# Mutations in a minibinder against a Bacillales effector binding protein

Target, an integron-associated effector binding protein domain-containing protein from Bacillales (possibly a single domain of it): MLIEQSIQRKKELVDIKEPHVRYGLSYHTRPDGFVYYSAFHVSEEQEVPPGFVELVIPEMTYLVTAHEGGSIEATYMQVNEWLESSKYVPYTSNDQSYYDALPIKHEKYETDADRFEIRIPIINKNYKKVLR

Starting design, a minibinder of 92 residues: SEYRPYLSDRFRVLALERDEPGDMVSIQARRLGDNRLRVRLRFADGSEEEAEAIMTREGDRLFLDVDGERYVRPENAPPPSPLGIFFFERVR

Structure prediction before any mutation:
Amino acid sequence: MLIEQSIQRKKELVDIKEPHVRYGLSYHTRPDGFVYYSAFHVSEEQEVPPGFVELVIPEMTYLVTAHEGGSIEATYMQVNEWLESSKYVPYTSNDQSYYDALPIKHEKYETDADRFEIRIPIINKNYKKVLR
Amino acid sequence: SEYRPYLSDRFRVLALERDEPGDMVSIQARRLGDNRLRVRLRFADGSEEEAEAIMTREGDRLFLDVDGERYVRPENAPPPSPLGIFFFERVR
Repeated sequence: MLIEQSIQRKKELVDIKEPHVRYGLSYHTRPDGFVYYSAFHVSEEQEVPPGFVELVIPEMTYLVTAHEGGSIEATYMQVNEWLESSKYVPYTSNDQSYYDALPIKHEKYETDADRFEIRIPIINKNYKKVLR
Repeated sequence: SEYRPYLSDRFRVLALERDEPGDMVSIQARRLGDNRLRVRLRFADGSEEEAEAIMTREGDRLFLDVDGERYVRPENAPPPSPLGIFFFERVR
């Protein structure tokens, strides 16, 4: 599977910045399915081996919370409910009315942990109209 | 869990990519009650439907029932999008 494959190929990366961390990025970027990335934080000096894709997670404010077990779907519904009552909204490019336009939502998995962090890009509701 | 805004610096990742095409239905859901949802479904052909749905867990599988059609959360489905979108497949 992809995650197992990425862990095996992690050994090809010599400039990993967070050696015990794996990032998961998943996006519905097209109408017939989704794309998933199993990713590692690297230095600017790390060359890209064949078969790897380079992504940049931009400097932004992210809502951070943890999934502590149980249904991940329930966790994300609680996140959305929290956002609805907050001063924030999820950031999107607004060029994509249906799908995520940027692969910047991510999940942070740490070795030996049975929980992971969910990181949602957010902006203030007042700024959404201006910050396309 | 605690919810906190966090300003993160830019960082670079290298990833393996898997493209998972399929007959997926995306839903955007708002909870109406315990297991009742208001959903907007987007189908692969781009058509949309808005309806009430019942979300039921049977064992370790999650189902969505909408207007007499049943959908199942795929095994190894990704987490929902930042817009609260879930991916389901029609049950055959």

The site spans target strands from Phe34 to His41 and Val53 to Ala66, together with the helical face around Glu73, Tyr76 and Met77. The binder pairs its first two strands with the target's, while later strands and a proline-rich loop meet the helix and its surroundings. All structures and effects here come from a prediction model rather than experiment, so real binding may differ.

## Step 1: Phe86Gln

Phe86Gln is predicted to be tolerated. In the binder's eighth strand, phenylalanine lies against target Glu73 and Met77, whereas glutamine only grazes Glu73. The nearby binder loop loses contacts with target Lys105 and Glu107 but gains others with Ser26, Phe34 and Tyr36, which may compensate. The starting sequence remains the working design.

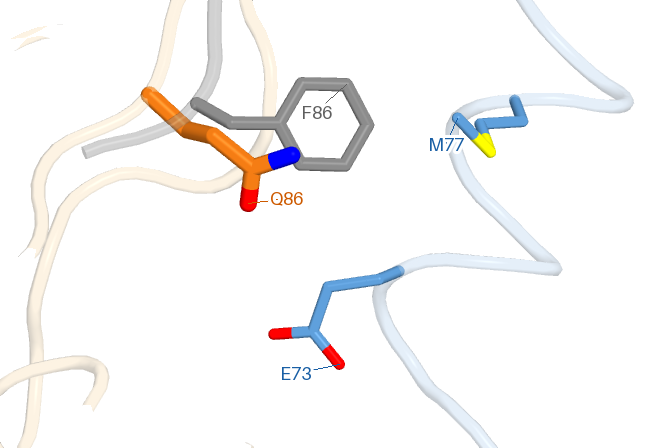
Phe86Gln with target Glu73 and Met77; close-ups show the old side chain in gray, the new one in orange and target residues in blue. Throughout, dashed lines are the polar contacts of just the one model drawn; the discussion ignores those that don't recur across predictions.

## Step 2: Glu20Lys

Glu20Lys is expected to make little difference. Both residues, in the binder's second strand, pair through the backbone with target Phe34 and rest against it. Neither interaction requires a particular charge, which may explain the indifference. Glu20 stays.

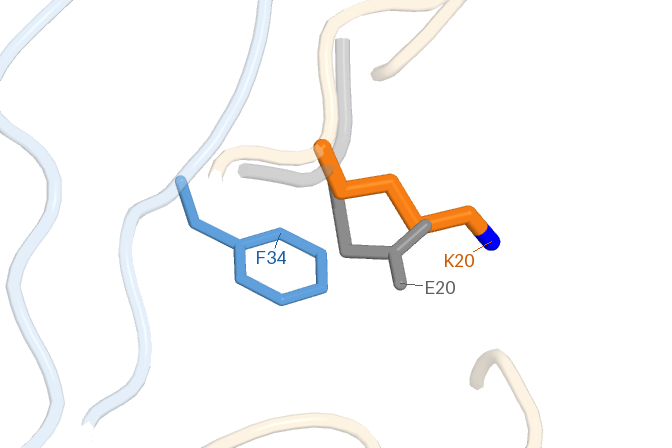
Glu20Lys beside target Phe34.

## Step 3: Pro21Thr

Pro21Thr is predicted to be advantageous. At the end of the second strand, proline only skims target Arg30, Asp32 and Gly33. Threonine, which offers a hydroxyl and a free backbone amide, hydrogen bonds to target Arg30. Binder Met24 also reaches target Asp32, and binder Ser26 pairs with the backbone of target Pro31, suggesting a closer fit along this target loop. Thr21 enters the working design.

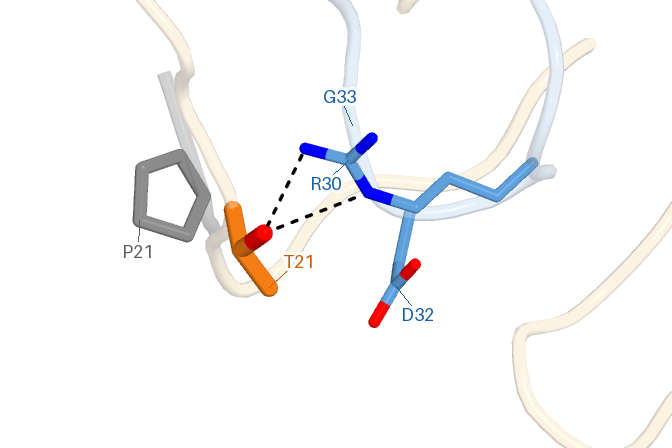
Pro21Thr with target Arg30, Asp32 and Gly33.

## Step 4: Ser81Glu

By the model, Ser81Glu leaves the design about as likely to bind. Serine in the proline-rich loop sits against target His28, while glutamate merely brushes Tyr99. Elsewhere, lost contacts, including the salt bridge from binder Arg31 to target Glu81, may be offset by new packing around target Gly33 and Phe34. The mutation is not kept.

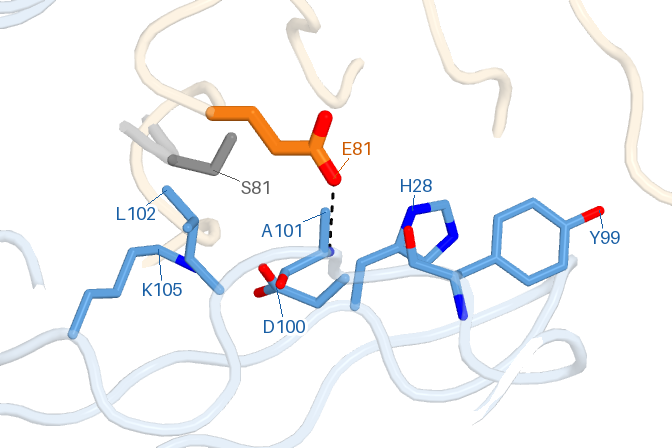
Ser81Glu near target His28, Tyr99 and Lys105.

## Step 5: Ala15Asp

Ala15Asp is expected to reduce affinity sharply. Alanine, midway along the second strand, fits against target Tyr37 and Ala39 and pairs with Val53. Aspartate keeps these contacts and hydrogen bonds to the backbone of target Ser38, but binder Leu16 loses its own pairing with Ser38, and binder Glu17 its packing on target Val35 and Tyr37. A carboxylate in this largely nonpolar spot probably disturbs the strand pairing. Ala15 is retained.

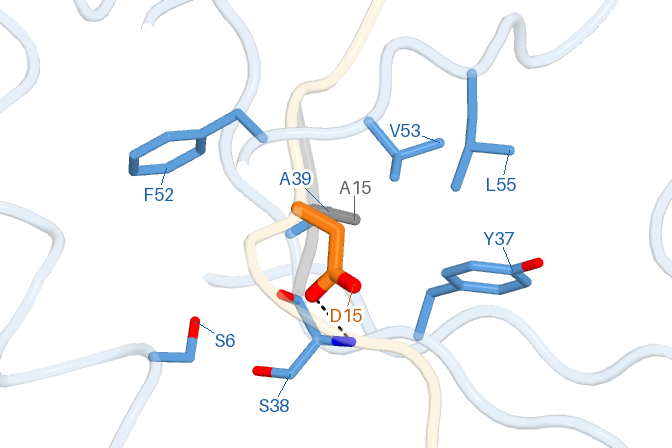
Ala15Asp among target Tyr37, Ser38, Ala39 and Val53.

## Step 6: Arg12Gln

With Arg12Gln the design is less likely to bind, by the model. Arginine, early in the second strand, forms a salt bridge with target Glu54 and hydrogen bonds to the backbone of Ser43 and Gln46. Glutamine retains the pairing with target Val42, but loses the bonds to Ser43 and Gln46 and offers Glu54 only a neutral hydrogen bond. This acidic patch appears to favor a long, positive side chain, and Arg12 stays.

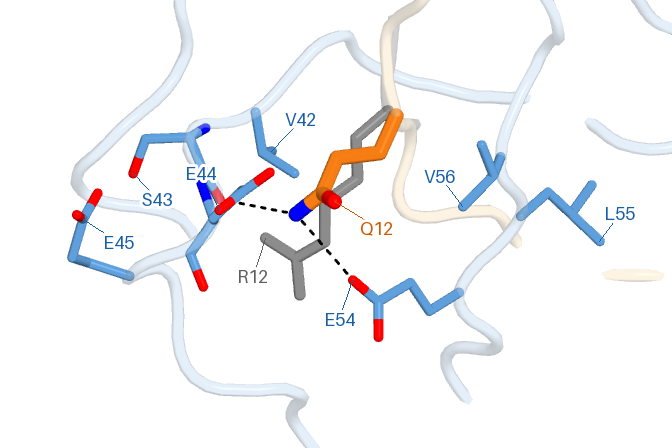
Arg12Gln with target Val42, Ser43, Glu44 and Glu54.

## Step 7: Ala29Leu

Ala29Leu is expected to help. In the binder's third strand, alanine scarcely reaches target Asn80, and leucine makes light contact with Met77 instead. Binder Ser26 also gains a hydrogen bond to the backbone of target Pro31. A larger nonpolar side chain plausibly suits the methionine, although so faint a contact explains the gain only partly. Leu29 is carried forward with Thr21.

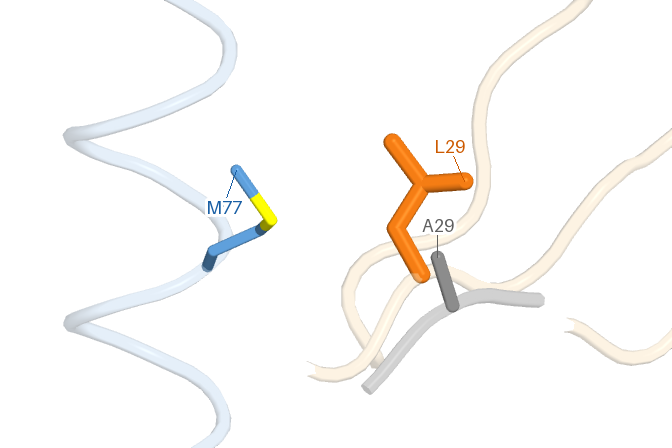
Ala29Leu beside target Met77.

## Step 8: Glu20Asn

Glu20Asn is predicted to be highly damaging. In the current working design, the backbone of Glu20 hydrogen bonds to target Arg30, in addition to pairing with Phe34. Asparagine preserves the Phe34 contacts but loses the Arg30 bond. Glutamate's negative charge may help hold the arginine nearby, though the penalty is large for so small a contact change. The working design keeps Glu20.

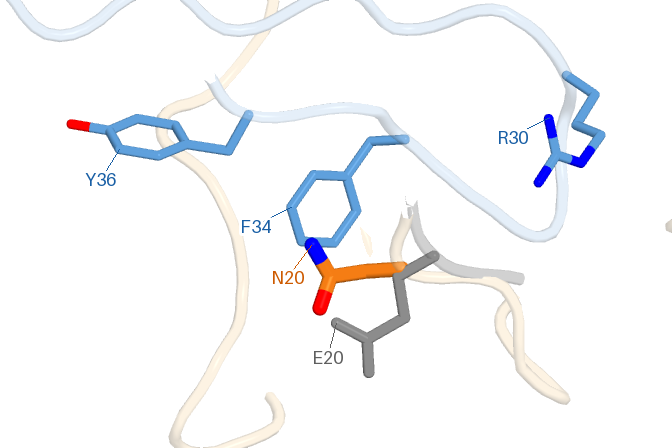
Glu20Asn with target Arg30, Phe34 and Tyr36.

## Step 9: Arg30Tyr

Mutating the binder's own Arg30 to tyrosine is expected to hurt. Either residue in this third-strand position makes only marginal contact with target Glu84. Losing a positive charge near that glutamate could matter, but the contacts offer no clear explanation. The mutation is dropped.

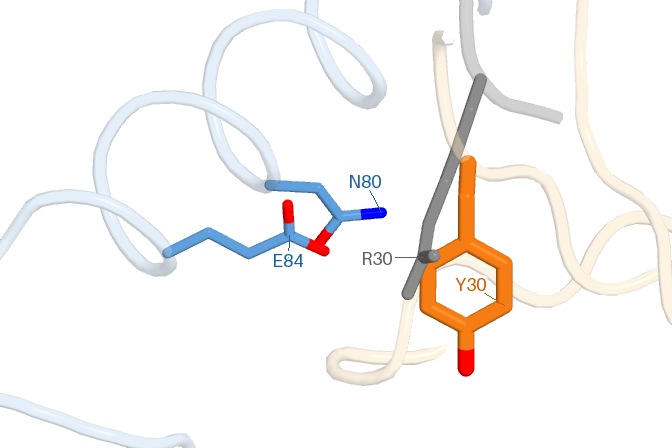
Binder Arg30Tyr near target Asn80 and Glu84.

## Step 10: Tyr3Glu

The model makes Tyr3Glu much less likely to bind. Near the binder's N-terminus, tyrosine covers target Leu63, Thr65, Val79 and Trp82. Glutamate reaches only Leu63 and Trp82, and binder Ser1 and Glu2 lose their hydrogen bonds to target Thr65, Ala66 and Glu68. Placing a charge on this mostly hydrophobic patch probably loosens the whole terminus. Tyr3 is retained.

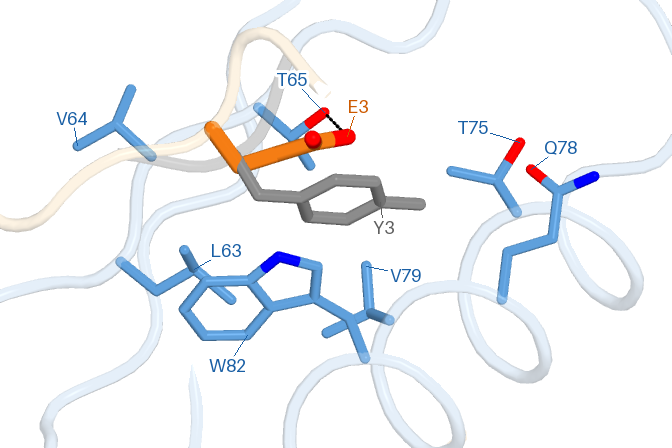
Tyr3Glu against target Leu63, Thr65, Val79 and Trp82.

## Step 11: Gln28Pro

Gln28Pro is expected to hurt considerably. Glutamine in the third strand lies on target Tyr98, whereas proline contacts Met77, and binder Met24 comes away from target Asp32 and Phe34. Proline lacks an amide hydrogen and restricts the backbone, so it may distort the strand and the loop before it. Gln28 stays.

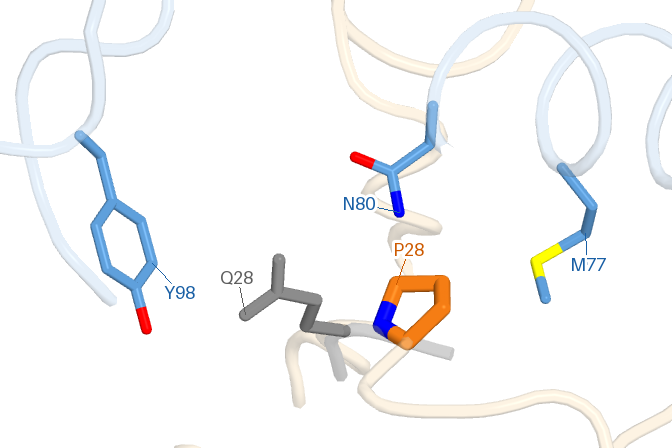
Gln28Pro with target Met77, Asn80 and Tyr98.

## Step 12: Glu20Lys

Glu20Lys, now made alongside Thr21 and Leu29, is predicted to be severely damaging. The Phe34 contacts survive, but both position 20 and binder Thr21 lose their hydrogen bonds to target Arg30, and binder Ser26 no longer pairs with target Pro31. These bonds were absent when the same mutation was tolerated in step 2. With asparagine also losing the Arg30 bond, the likely reading is that glutamate matters once this loop is engaged. Glu20 remains.

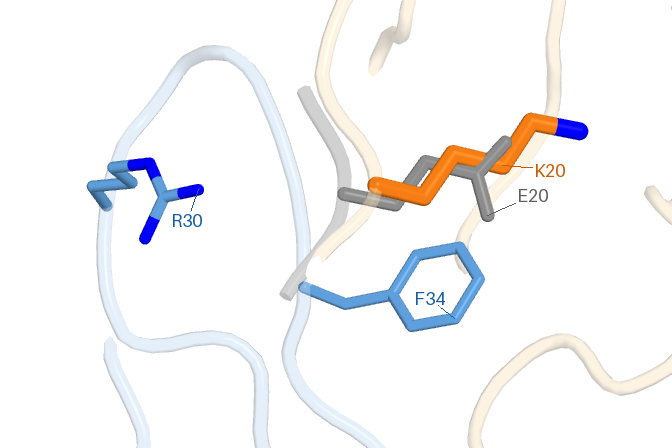
Glu20Lys with target Arg30 and Phe34.

## Step 13: Pro80Val

A large drop in affinity is expected from Pro80Val. Proline in the binder's loop sits on target Tyr76, while valine makes only glancing contact with it and with target Ser26, Lys105 and Glu107. Neighboring binder Pro79 loses its backbone hydrogen bond to target His28. The rigid ring may both fit the tyrosine and set the loop's shape. Valine is not adopted.

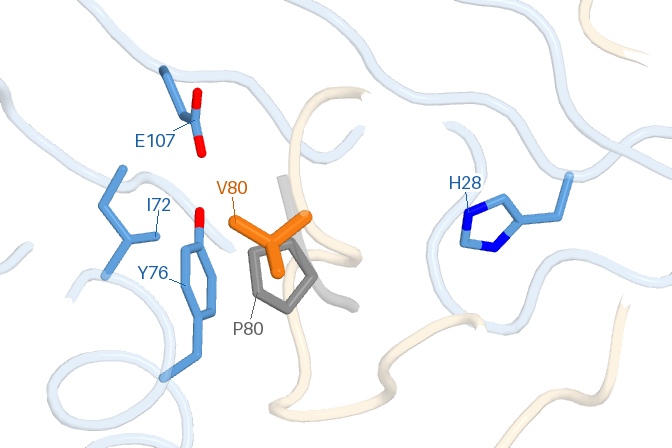
Pro80Val among target His28, Ile72, Tyr76 and Glu107.

## Step 14: Tyr3Leu

Tyr3Leu is predicted to be damaging. Leucine contacts target Leu63, Thr65, Val79 and Trp82, just as tyrosine does, and costs less than glutamate did. Hydrophobic character therefore seems to supply part of what this patch needs, with the broad aromatic ring perhaps filling it better. The working design keeps Tyr3.

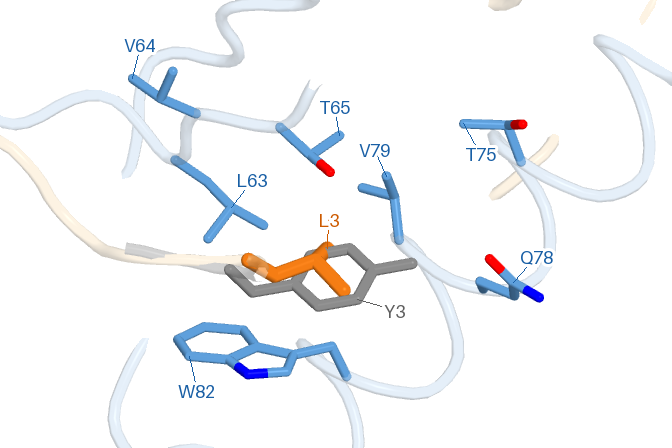
Tyr3Leu against target Leu63, Thr65, Val79 and Trp82.

## Step 15: Pro80Tyr

Pro80Tyr is expected to reduce affinity. Tyrosine keeps the contact with target Tyr76, reaches Glu107, and hydrogen bonds to Gly24 and Ser26. However, binder Pro79 again loses its bond to target His28, along with its packing on Glu107. The new contacts may explain why tyrosine costs less than valine, but they apparently cannot replace proline's hold on the loop. Pro80 stays.

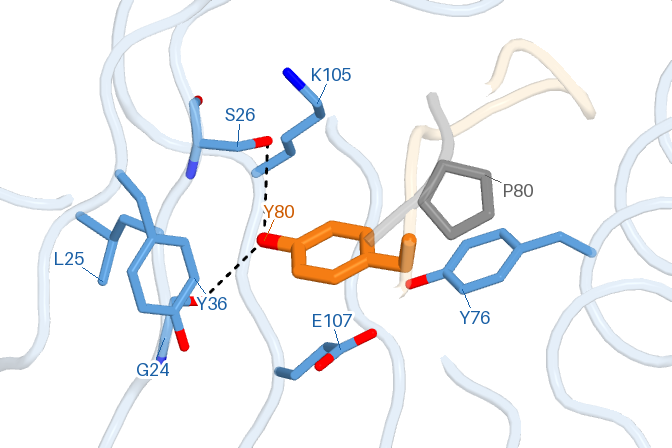
Pro80Tyr with target Gly24, Ser26, Tyr76 and Glu107.

## Step 16: Tyr6Phe

With Tyr6Phe the design is more likely to bind, by the model. In the binder's first strand, both residues pair with the backbone of target Tyr62 and lean on Val64. The hydroxyl makes no hydrogen bond to the target, and a less polar ring may suit the valine, but the unchanged contacts do not establish a cause. Phe6 joins the working design.

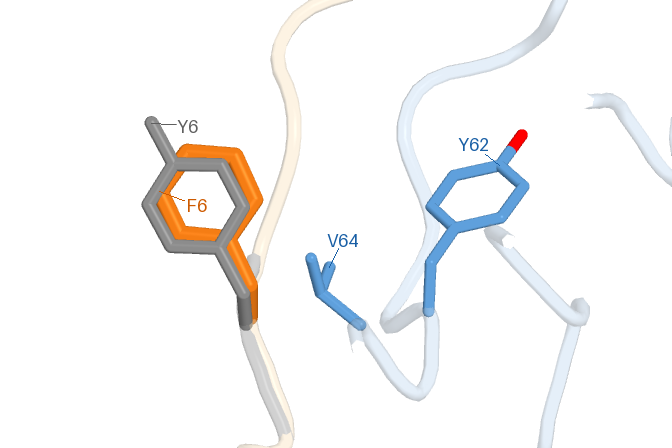
Tyr6Phe beside target Tyr62 and Val64.

## Step 17: Arg31Lys

Arg31Lys is predicted to be strongly damaging. From the third strand, arginine lies along target Met77 and forms a salt bridge with Glu81. Lysine loses both interactions and only just reaches Glu81. Since the charge is conserved, arginine's reach and flat guanidinium group probably make the difference. Arg31 is retained.

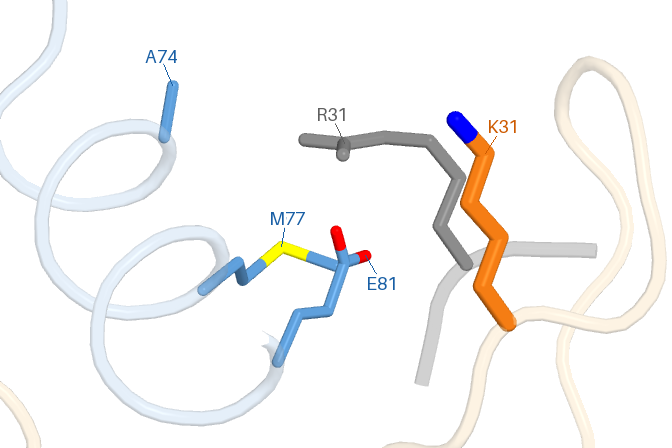
Arg31Lys with target Ala74, Met77 and Glu81.

## The final design

The best design combines Tyr6Phe, Pro21Thr and Ala29Leu. It is predicted to be far more likely to bind than the starting design, and its modelled interface is confident.

Final sequence: SEYRPFLSDRFRVLALERDETGDMVSIQLRRLGDNRLRVRLRFADGSEEEAEAIMTREGDRLFLDVDGERYVRPENAPPPSPLGIFFFERVR

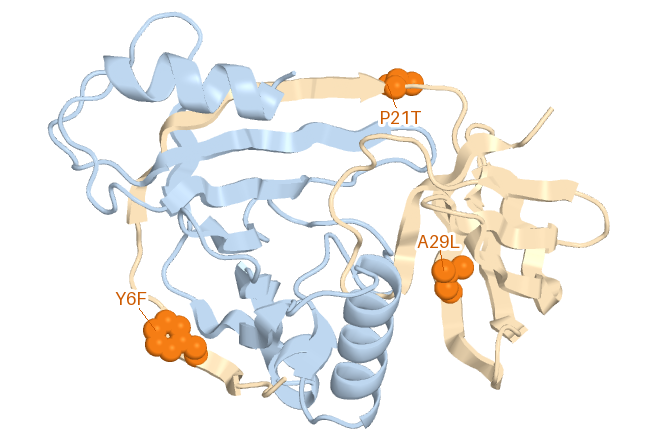
The final complex, with the target in pale blue, the binder in pale orange and the side chains that differ from the start as orange spheres.

## What this target wants from a binder

The modelled interface rests on backbone pairing by the binder's first two strands. Along this stretch, the predictions favor tyrosine at position 3 over target Leu63, Val79 and Trp82, phenylalanine at 6 beside Val64, arginine at 12 facing Glu54, and a small nonpolar residue at 15 against Tyr37 and Ala39. They also favor Glu20 together with Thr21 to engage target Arg30.

At the target helix, the predictions prefer leucine to alanine at position 29 near Met77, arginine at 31 for Met77 and Glu81, and proline at 80 on Tyr76. Positions 81 and 86 each tolerate the one substitution tried.

The predictions disfavor acidic residues at 3 and 15, proline at 28, and replacement of the binder's arginines at 12, 30 and 31, even by lysine at 31. They also caution against assuming that a tolerated mutation stays tolerated, since position 20 becomes sensitive once the contacts around it change.